Scientist: We start from a 94-residue minibinder against a pyridoxamine 5'-phosphate oxidase N-terminal domain-containing protein from Actinomycetes.

Target: MTTWQQFAAEAPELAEGVRARLAATEHHVLATLRKDGSPRVSGTEAAFHGLDLTIGSMPGAVKARDLQRDPRFALHANPGAPSSMADGDAKVSGRAVEVEGEGKEGYRDPGQPPGDFHLFRLLLDDAVLTSVENDRLVVRMWRPGEGVRRVERT

Starting design: GAEEIRRALEEVVRRYDAGELSDDQALLAFLKLYAAAIHEADTRATPPDERRRFLEVAERALRQAERAAKAYFSGLSEREWRAKLRDWITFWYF

Predicted complex (target, then binder):
Amino acid sequence: MTTWQQFAAEAPELAEGVRARLAATEHHVLATLRKDGSPRVSGTEAAFHGLDLTIGSMPGAVKARDLQRDPRFALHANPGAPSSMADGDAKVSGRAVEVEGEGKEGYRDPGQPPGDFHLFRLLLDDAVLTSVENDRLVVRMWRPGEGVRRVERT
Amino acid sequence: GAEEIRRALEEVVRRYDAGELSDDQALLAFLKLYAAAIHEADTRATPPDERRRFLEVAERALRQAERAAKAYFSGLSEREWRAKLRDWITFWYF
Repeated sequence: MTTWQQFAAEAPELAEGVRARLAATEHHVLATLRKDGSPRVSGTEAAFHGLDLTIGSMPGAVKARDLQRDPRFALHANPGAPSSMADGDAKVSGRAVEVEGEGKEGYRDPGQPPGDFHLFRLLLDDAVLTSVENDRLVVRMWRPGEGVRRVERT
Repeated sequence: GAEEIRRALEEVVRRYDAGELSDDQALLAFLKLYAAAIHEADTRATPPDERRRFLEVAERALRQAERAAKAYFSGLSEREWRAKLRDWITFWYF
């Protein structure tokens, strides 16, 4: 697993595409694990703070409890309207690391609720961008140290 | 239970009306109680009568949250502050 910064250094074009999908809206789909290991799906905001990809939540949010117990996550960018398919579909997975204490105040977003909050930096195991190029489905996949793999479908 | 959340809600209302809480402090307290009541109502093991009581408390908490949100977002239209409140509930509390 690795930071967003290292991902962008290893696969700059793919990272730009994934960043664009995550930046297109504020709201995305997060998968976390319940105590018994079963999946949970929730909405979340995701943001870039400097070279970090982050998510936040209010104290008591169940998705934050899931991540504090088992840091594994998957994040799917909001797919948008069907007319945006050429822009692509992005998802990442890895582990969420909570930022605590004074360090988290630098990550406060202007639109978030006031008061205390949980903040997680997302470390990546993989990233996937799916798009339509010249009427073909193109999937680009990345894992740390393995470069970018590209698969086309008709 | 639902009565415990109701009593907590009444105490937050008392403090807010007494000026002991700012608009944002009251808003956050009401939203926490709203979320707690909704979570209990959505638990599958919760009996129908108890679920109804949780939903009643949740409705009261939401009305109080709206009152505090209207004050906190006084520069926004009703449509705008309701949208912000919905986004906070959906993407930060649940």

How does it sit?

Colleague: On the binder's helix 4, W88, F91, W92 and Y93 lie against target strands and loops, while L28 on helix 2 touches target P114. All structures and binding effects here come from evaluating modelled interfaces, not from measurement.

Scientist: The first round pairs W88→V with W92→Y. Both tryptophans touch the target's loop around P113, and W92 also hydrogen-bonds to target E45. Does the variant retain less affinity than the start?

Colleague: Yes, it is predicted to retain less. No reliable pose emerges. Smaller side chains may underfill the site, though neither change is isolated.

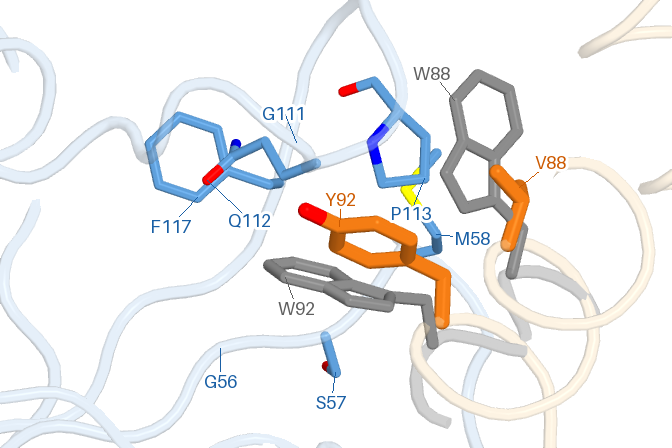
W88→V and W92→Y overlaid on the earlier pose, with old side chains gray, new ones orange and target residues, including M58 and P113, blue. Dashes in these pictures mark polar contacts in a single prediction; the text goes by what most predictions agree on, which may be fewer bonds.

Scientist: Binder F91 rests against target H27, G43 and T44. Is F91→H enhancing, neutral or detrimental?

Colleague: Detrimental to predicted affinity. Its placement is uncertain, but histidine's smaller, more polar ring may cover that strand less well.

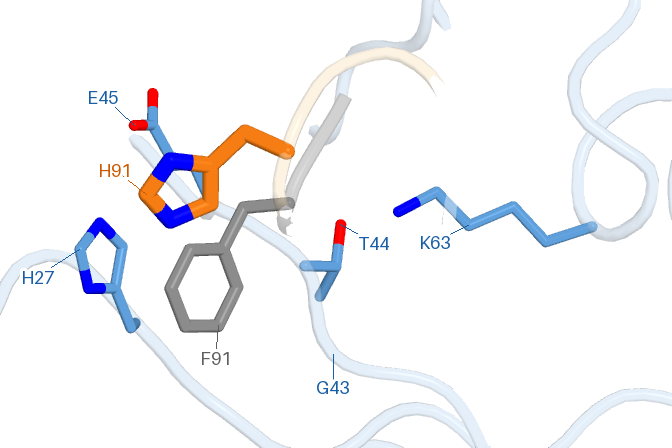
F91→H overlaid on the earlier pose near target H27, G43 and T44.

Scientist: In what direction would L28→V, at the contact with target P114, move binding?

Colleague: Downward, by prediction, so the start remains the current lead. There is no dependable pose, though valine may be too short to reach the proline.

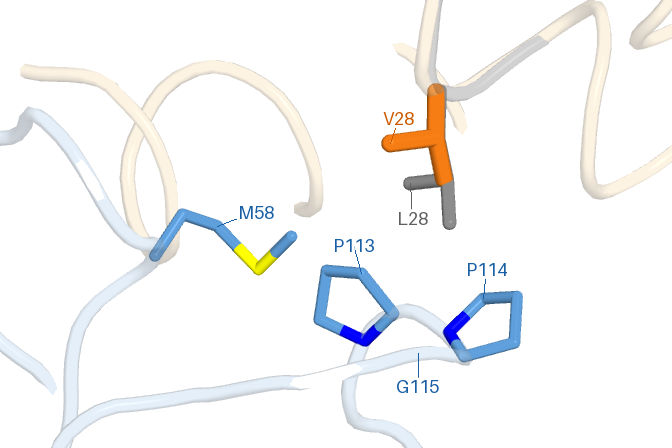
L28→V overlaid on the earlier pose near target M58 and P114.

Scientist: Binder T43, in a loop, has no stable partner. With T43→D, does the binder become less sticky?

Colleague: No, it is predicted to become far stickier, and this becomes the current lead. The aspartate forms a salt bridge with target K35, probably adding an anchor away from helix 4. Binder F94 also gains a backbone hydrogen bond with target K63.

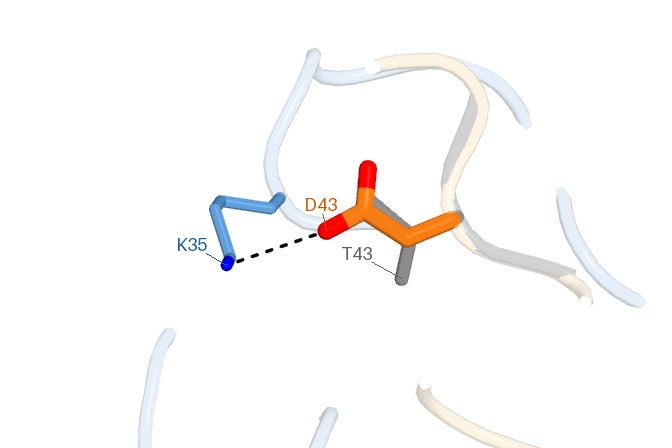
T43→D beside target K35, with the old binder overlaid on the new pose.

Scientist: Next come A36→F, where alanine grazes target G60 and R65, and F91→Q, at the ring over target G43. Does the variant lose affinity?

Colleague: Yes, predicted affinity is lost. The new phenylalanine only brushes target R65. Glutamine hydrogen-bonds to the backbone of target T44, but binder D43 loses its salt bridge. A polar contact may be a poor substitute for the ring, though either change could be responsible.

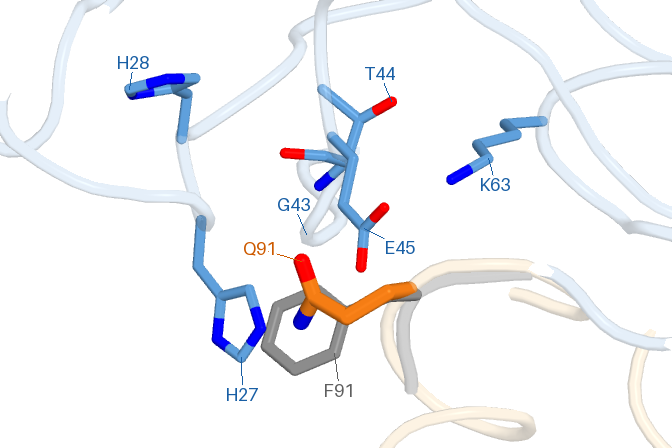
F91→Q among target H27, G43, T44 and E45.

Scientist: F91→Y alters that ring again, alongside Y93→P, where tyrosine touches target M58 and bonds backbone to backbone with target V62. Does this retain less affinity than the current lead?

Colleague: Yes, far less is predicted, with no trustworthy pose. Proline lacks a backbone amide hydrogen and may distort the helix, although the added hydroxyl at 91 could also matter.

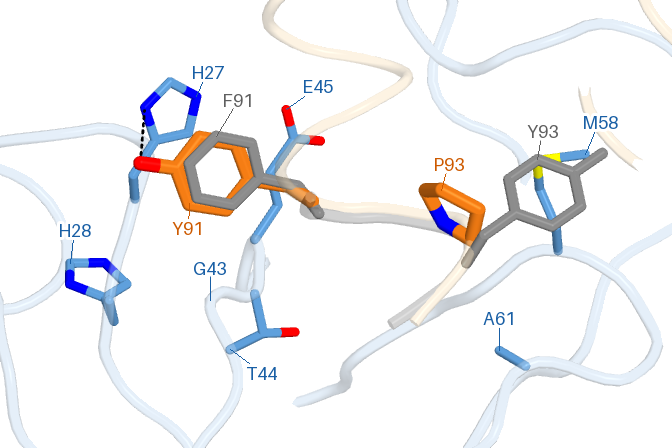
F91→Y and Y93→P near target H27, T44 and M58.

Scientist: Binder D42 forms salt bridges with target R34 and R40. Binder R44 hydrogen-bonds to target S38 but sits near the similarly charged R34. How would you classify D42→Y with R44→G?

Colleague: Detrimental in the predictions. Neither new residue holds a contact, and binder D43 loses its bridge too. Losing the charge pairs probably outweighs any relief from repulsion.

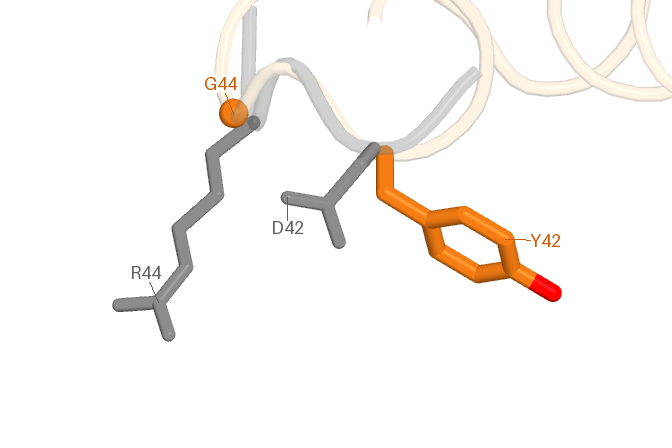
D42→Y and R44→G, with no target residue close enough to draw.

Scientist: Which way would Y93→V move binding, given the tyrosine's contacts with target M58 and V62?

Colleague: Downward, as computed. Valine keeps both while other contacts shift, so the cause is unclear. It may simply bury less surface.

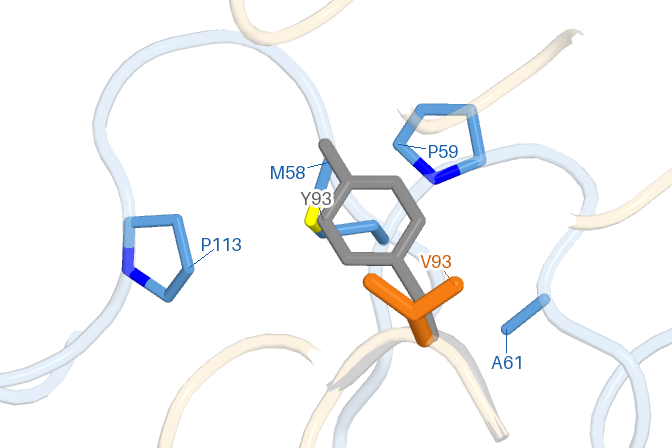
Y93→V near target M58, P59 and A61.

Scientist: Take R44→H alone, replacing the arginine beside target R34 and S38. Does the binder become less sticky?

Colleague: No, it is expected to be stickier, and H44 joins D43 in the current lead. Histidine lies against target R34 and hydrogen-bonds to it and to target D36. Being mostly neutral, it likely removes repulsion while still offering polar contacts.

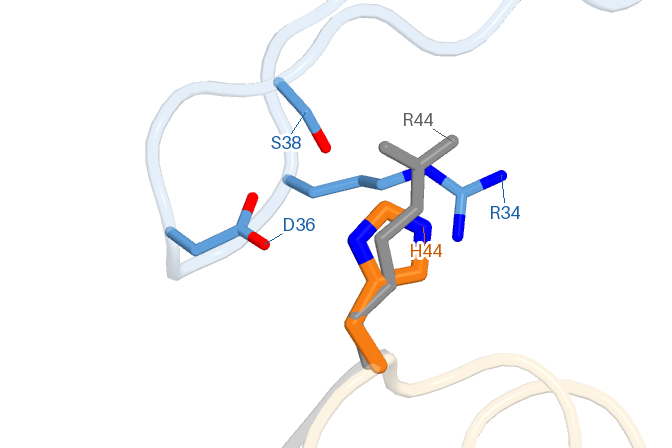
R44→H with target R34, D36 and S38.

Scientist: D42→R replaces the acid paired with target R34 and R40. Is affinity lost?

Colleague: Yes, the predicted loss is large. Arginine finds no lasting partner, and binder H44 loses contacts as well. As with the earlier tyrosine, the salt bridges vanish, and now the target's arginines probably repel the replacement.

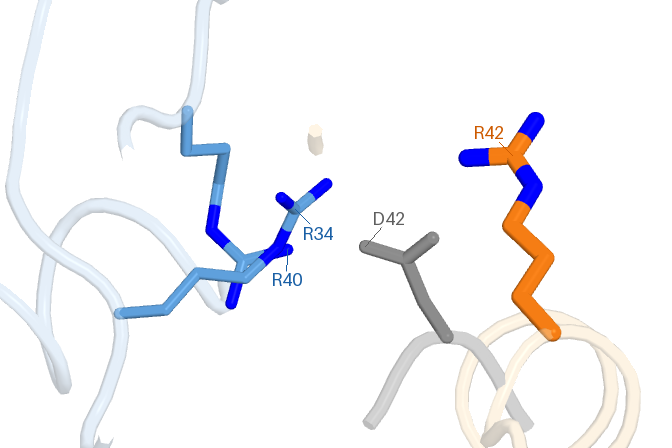
D42→R near target R34 and R40.

Scientist: Binder W92 spreads across target E45, G56, S57, D109, Q112 and P113, while binder F94 bonds to target K63 through the backbone. Does W92→K with F94→Y retain less affinity?

Colleague: Yes, less in the predictions. Lysine forms a salt bridge with target E45, and tyrosine reaches target S42 and V62. Those gains seemingly fail to replace tryptophan's broad packing, though the two effects can't be separated.

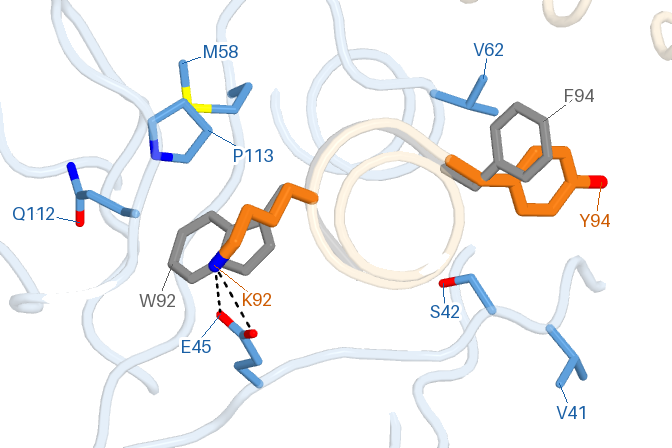
W92→K and F94→Y with target S42, E45, M58 and V62.

Scientist: W92→S replaces that same tryptophan, together with A36→D, where alanine skims target R65. Enhancing, neutral or detrimental?

Colleague: Strongly detrimental to modelled binding, and no convincing pose appears. Serine probably leaves a gap. Every replacement of W92 so far fares worse, but always with another change alongside.

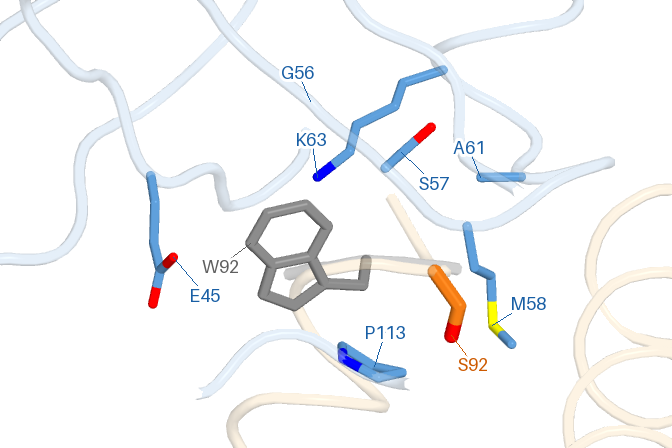
W92→S near target E45, G56, S57 and M58.

Scientist: Where would Y93→R take binding, replacing the ring against target M58?

Colleague: Sharply downward, by prediction. The pose is unresolved, but a flexible, charged side chain plausibly suits the greasy methionine less than a ring does.

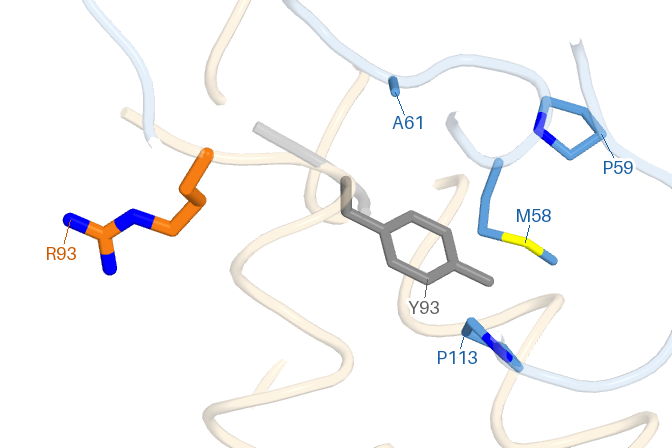
Y93→R overlaid on the earlier pose near target M58 and P59.

Scientist: And with Y93→S at that same contact, is the binder less sticky?

Colleague: Yes, it is predicted to be less sticky. Serine keeps the backbone bond to target V62 but leaves target M58, which binder L28 and L31 now touch. Together with valine, this suggests that the ring contributes something beyond the backbone bond.

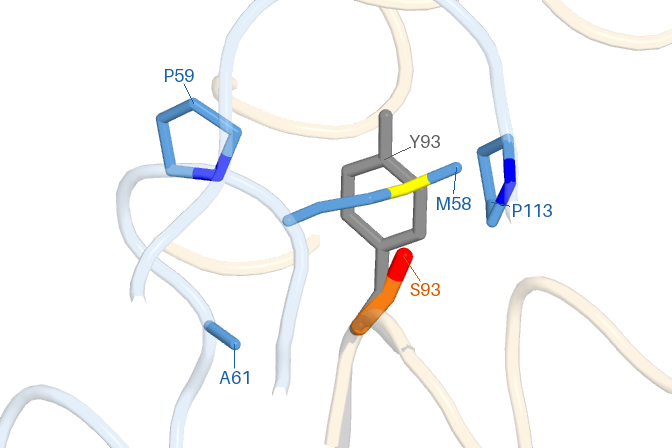
Y93→S near target M58, A61 and P113.

Scientist: Binder H39 leans on target V62 and R65, and binder W88 on target P113 and P114. Does H39→K with W88→I lose affinity?

Colleague: Yes, a great deal of computed affinity, and the binder has no reliable placement. Lysine may be repelled by target R65, and isoleucine lacks a flat face for the prolines. Either could explain it.

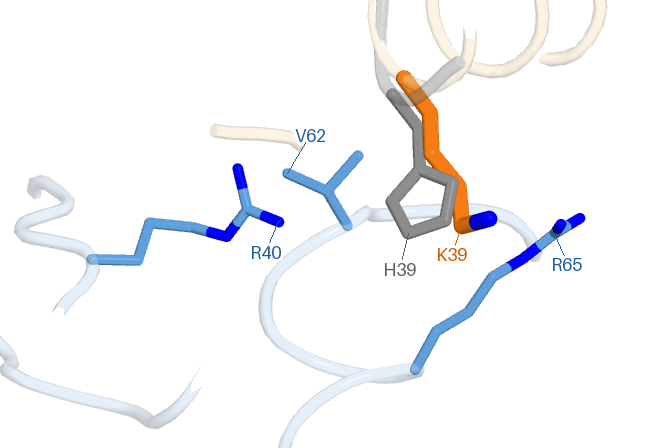
H39→K near target R40, V62 and R65.

Scientist: H39→Y alone changes that contact with target V62 and R65. Does it retain less affinity than the current lead?

Colleague: No, it is predicted to hold more, and Y39 is carried forward. Tyrosine keeps both contacts, reaches target K35 and hydrogen-bonds to target R69. Binder E40 also pairs with target R65. A longer, uncharged aromatic seems to suit this basic patch.

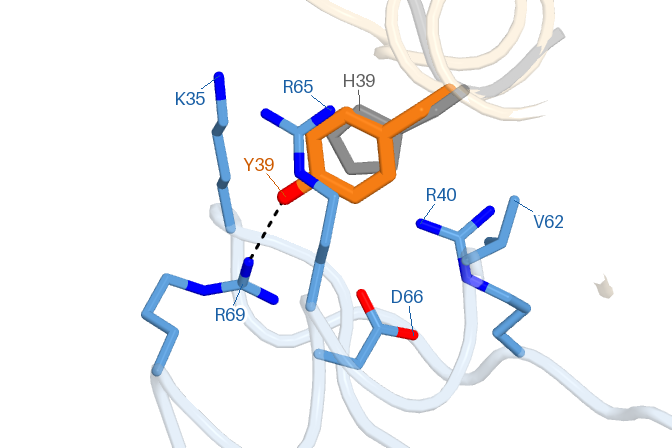
H39→Y among target K35, V62, R65 and R69.

Scientist: Binder K32 only grazes target P59, and binder F94 has its backbone bond to target K63. How would you classify K32→E with F94→L?

Colleague: Enhancing, in the predictions, so both stay. Glutamate settles against target P59, and leucine keeps the backbone bond. Binder W92 regains its hydrogen bond to target E45, while binder E40 loses its bridge. Extra negative charge may suit this basic site, but the contacts don't clearly explain the gain, and neither change can take sole credit.

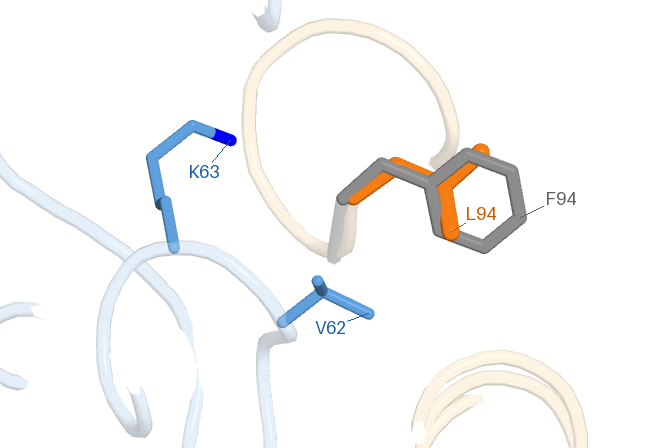
F94→L beside target V62 and K63.

Scientist: Which design is best overall?

Colleague: That one, carrying K32→E, H39→Y, T43→D, R44→H and F94→L. It is predicted to bind far better than the start, with a confidently modelled interface.

Final design: GAEEIRRALEEVVRRYDAGELSDDQALLAFLELYAAAIYEADDHATPPDERRRFLEVAERALRQAERAAKAYFSGLSEREWRAKLRDWITFWYL

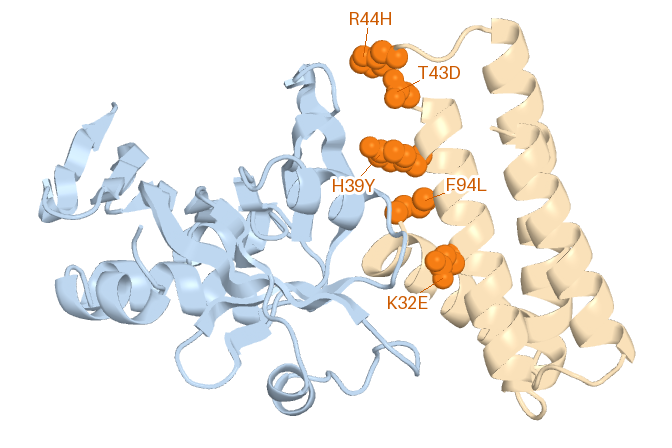
The final complex, with the target pale blue, the binder pale orange and side chains that differ from the start as orange spheres.

Scientist: So what does this target want from a binder?

Colleague: The predictions favor aromatic packing combined with matched charges. Binder W88, F91, W92 and Y93, helped by L28, cover the target around G43, M58 and P114, while the binder's tail makes backbone bonds to target V62 and K63. Facing the target's basic R34, K35, R40, R65 and R69, they favor acids at binder positions 42 and 43, histidine at 44 and tyrosine at 39. Binder E32 and L94 are supported only as a pair. They disfavor shortening L28, trading the helix 4 aromatics for smaller, more polar or charged residues, and putting positive charge opposite the target's arginines.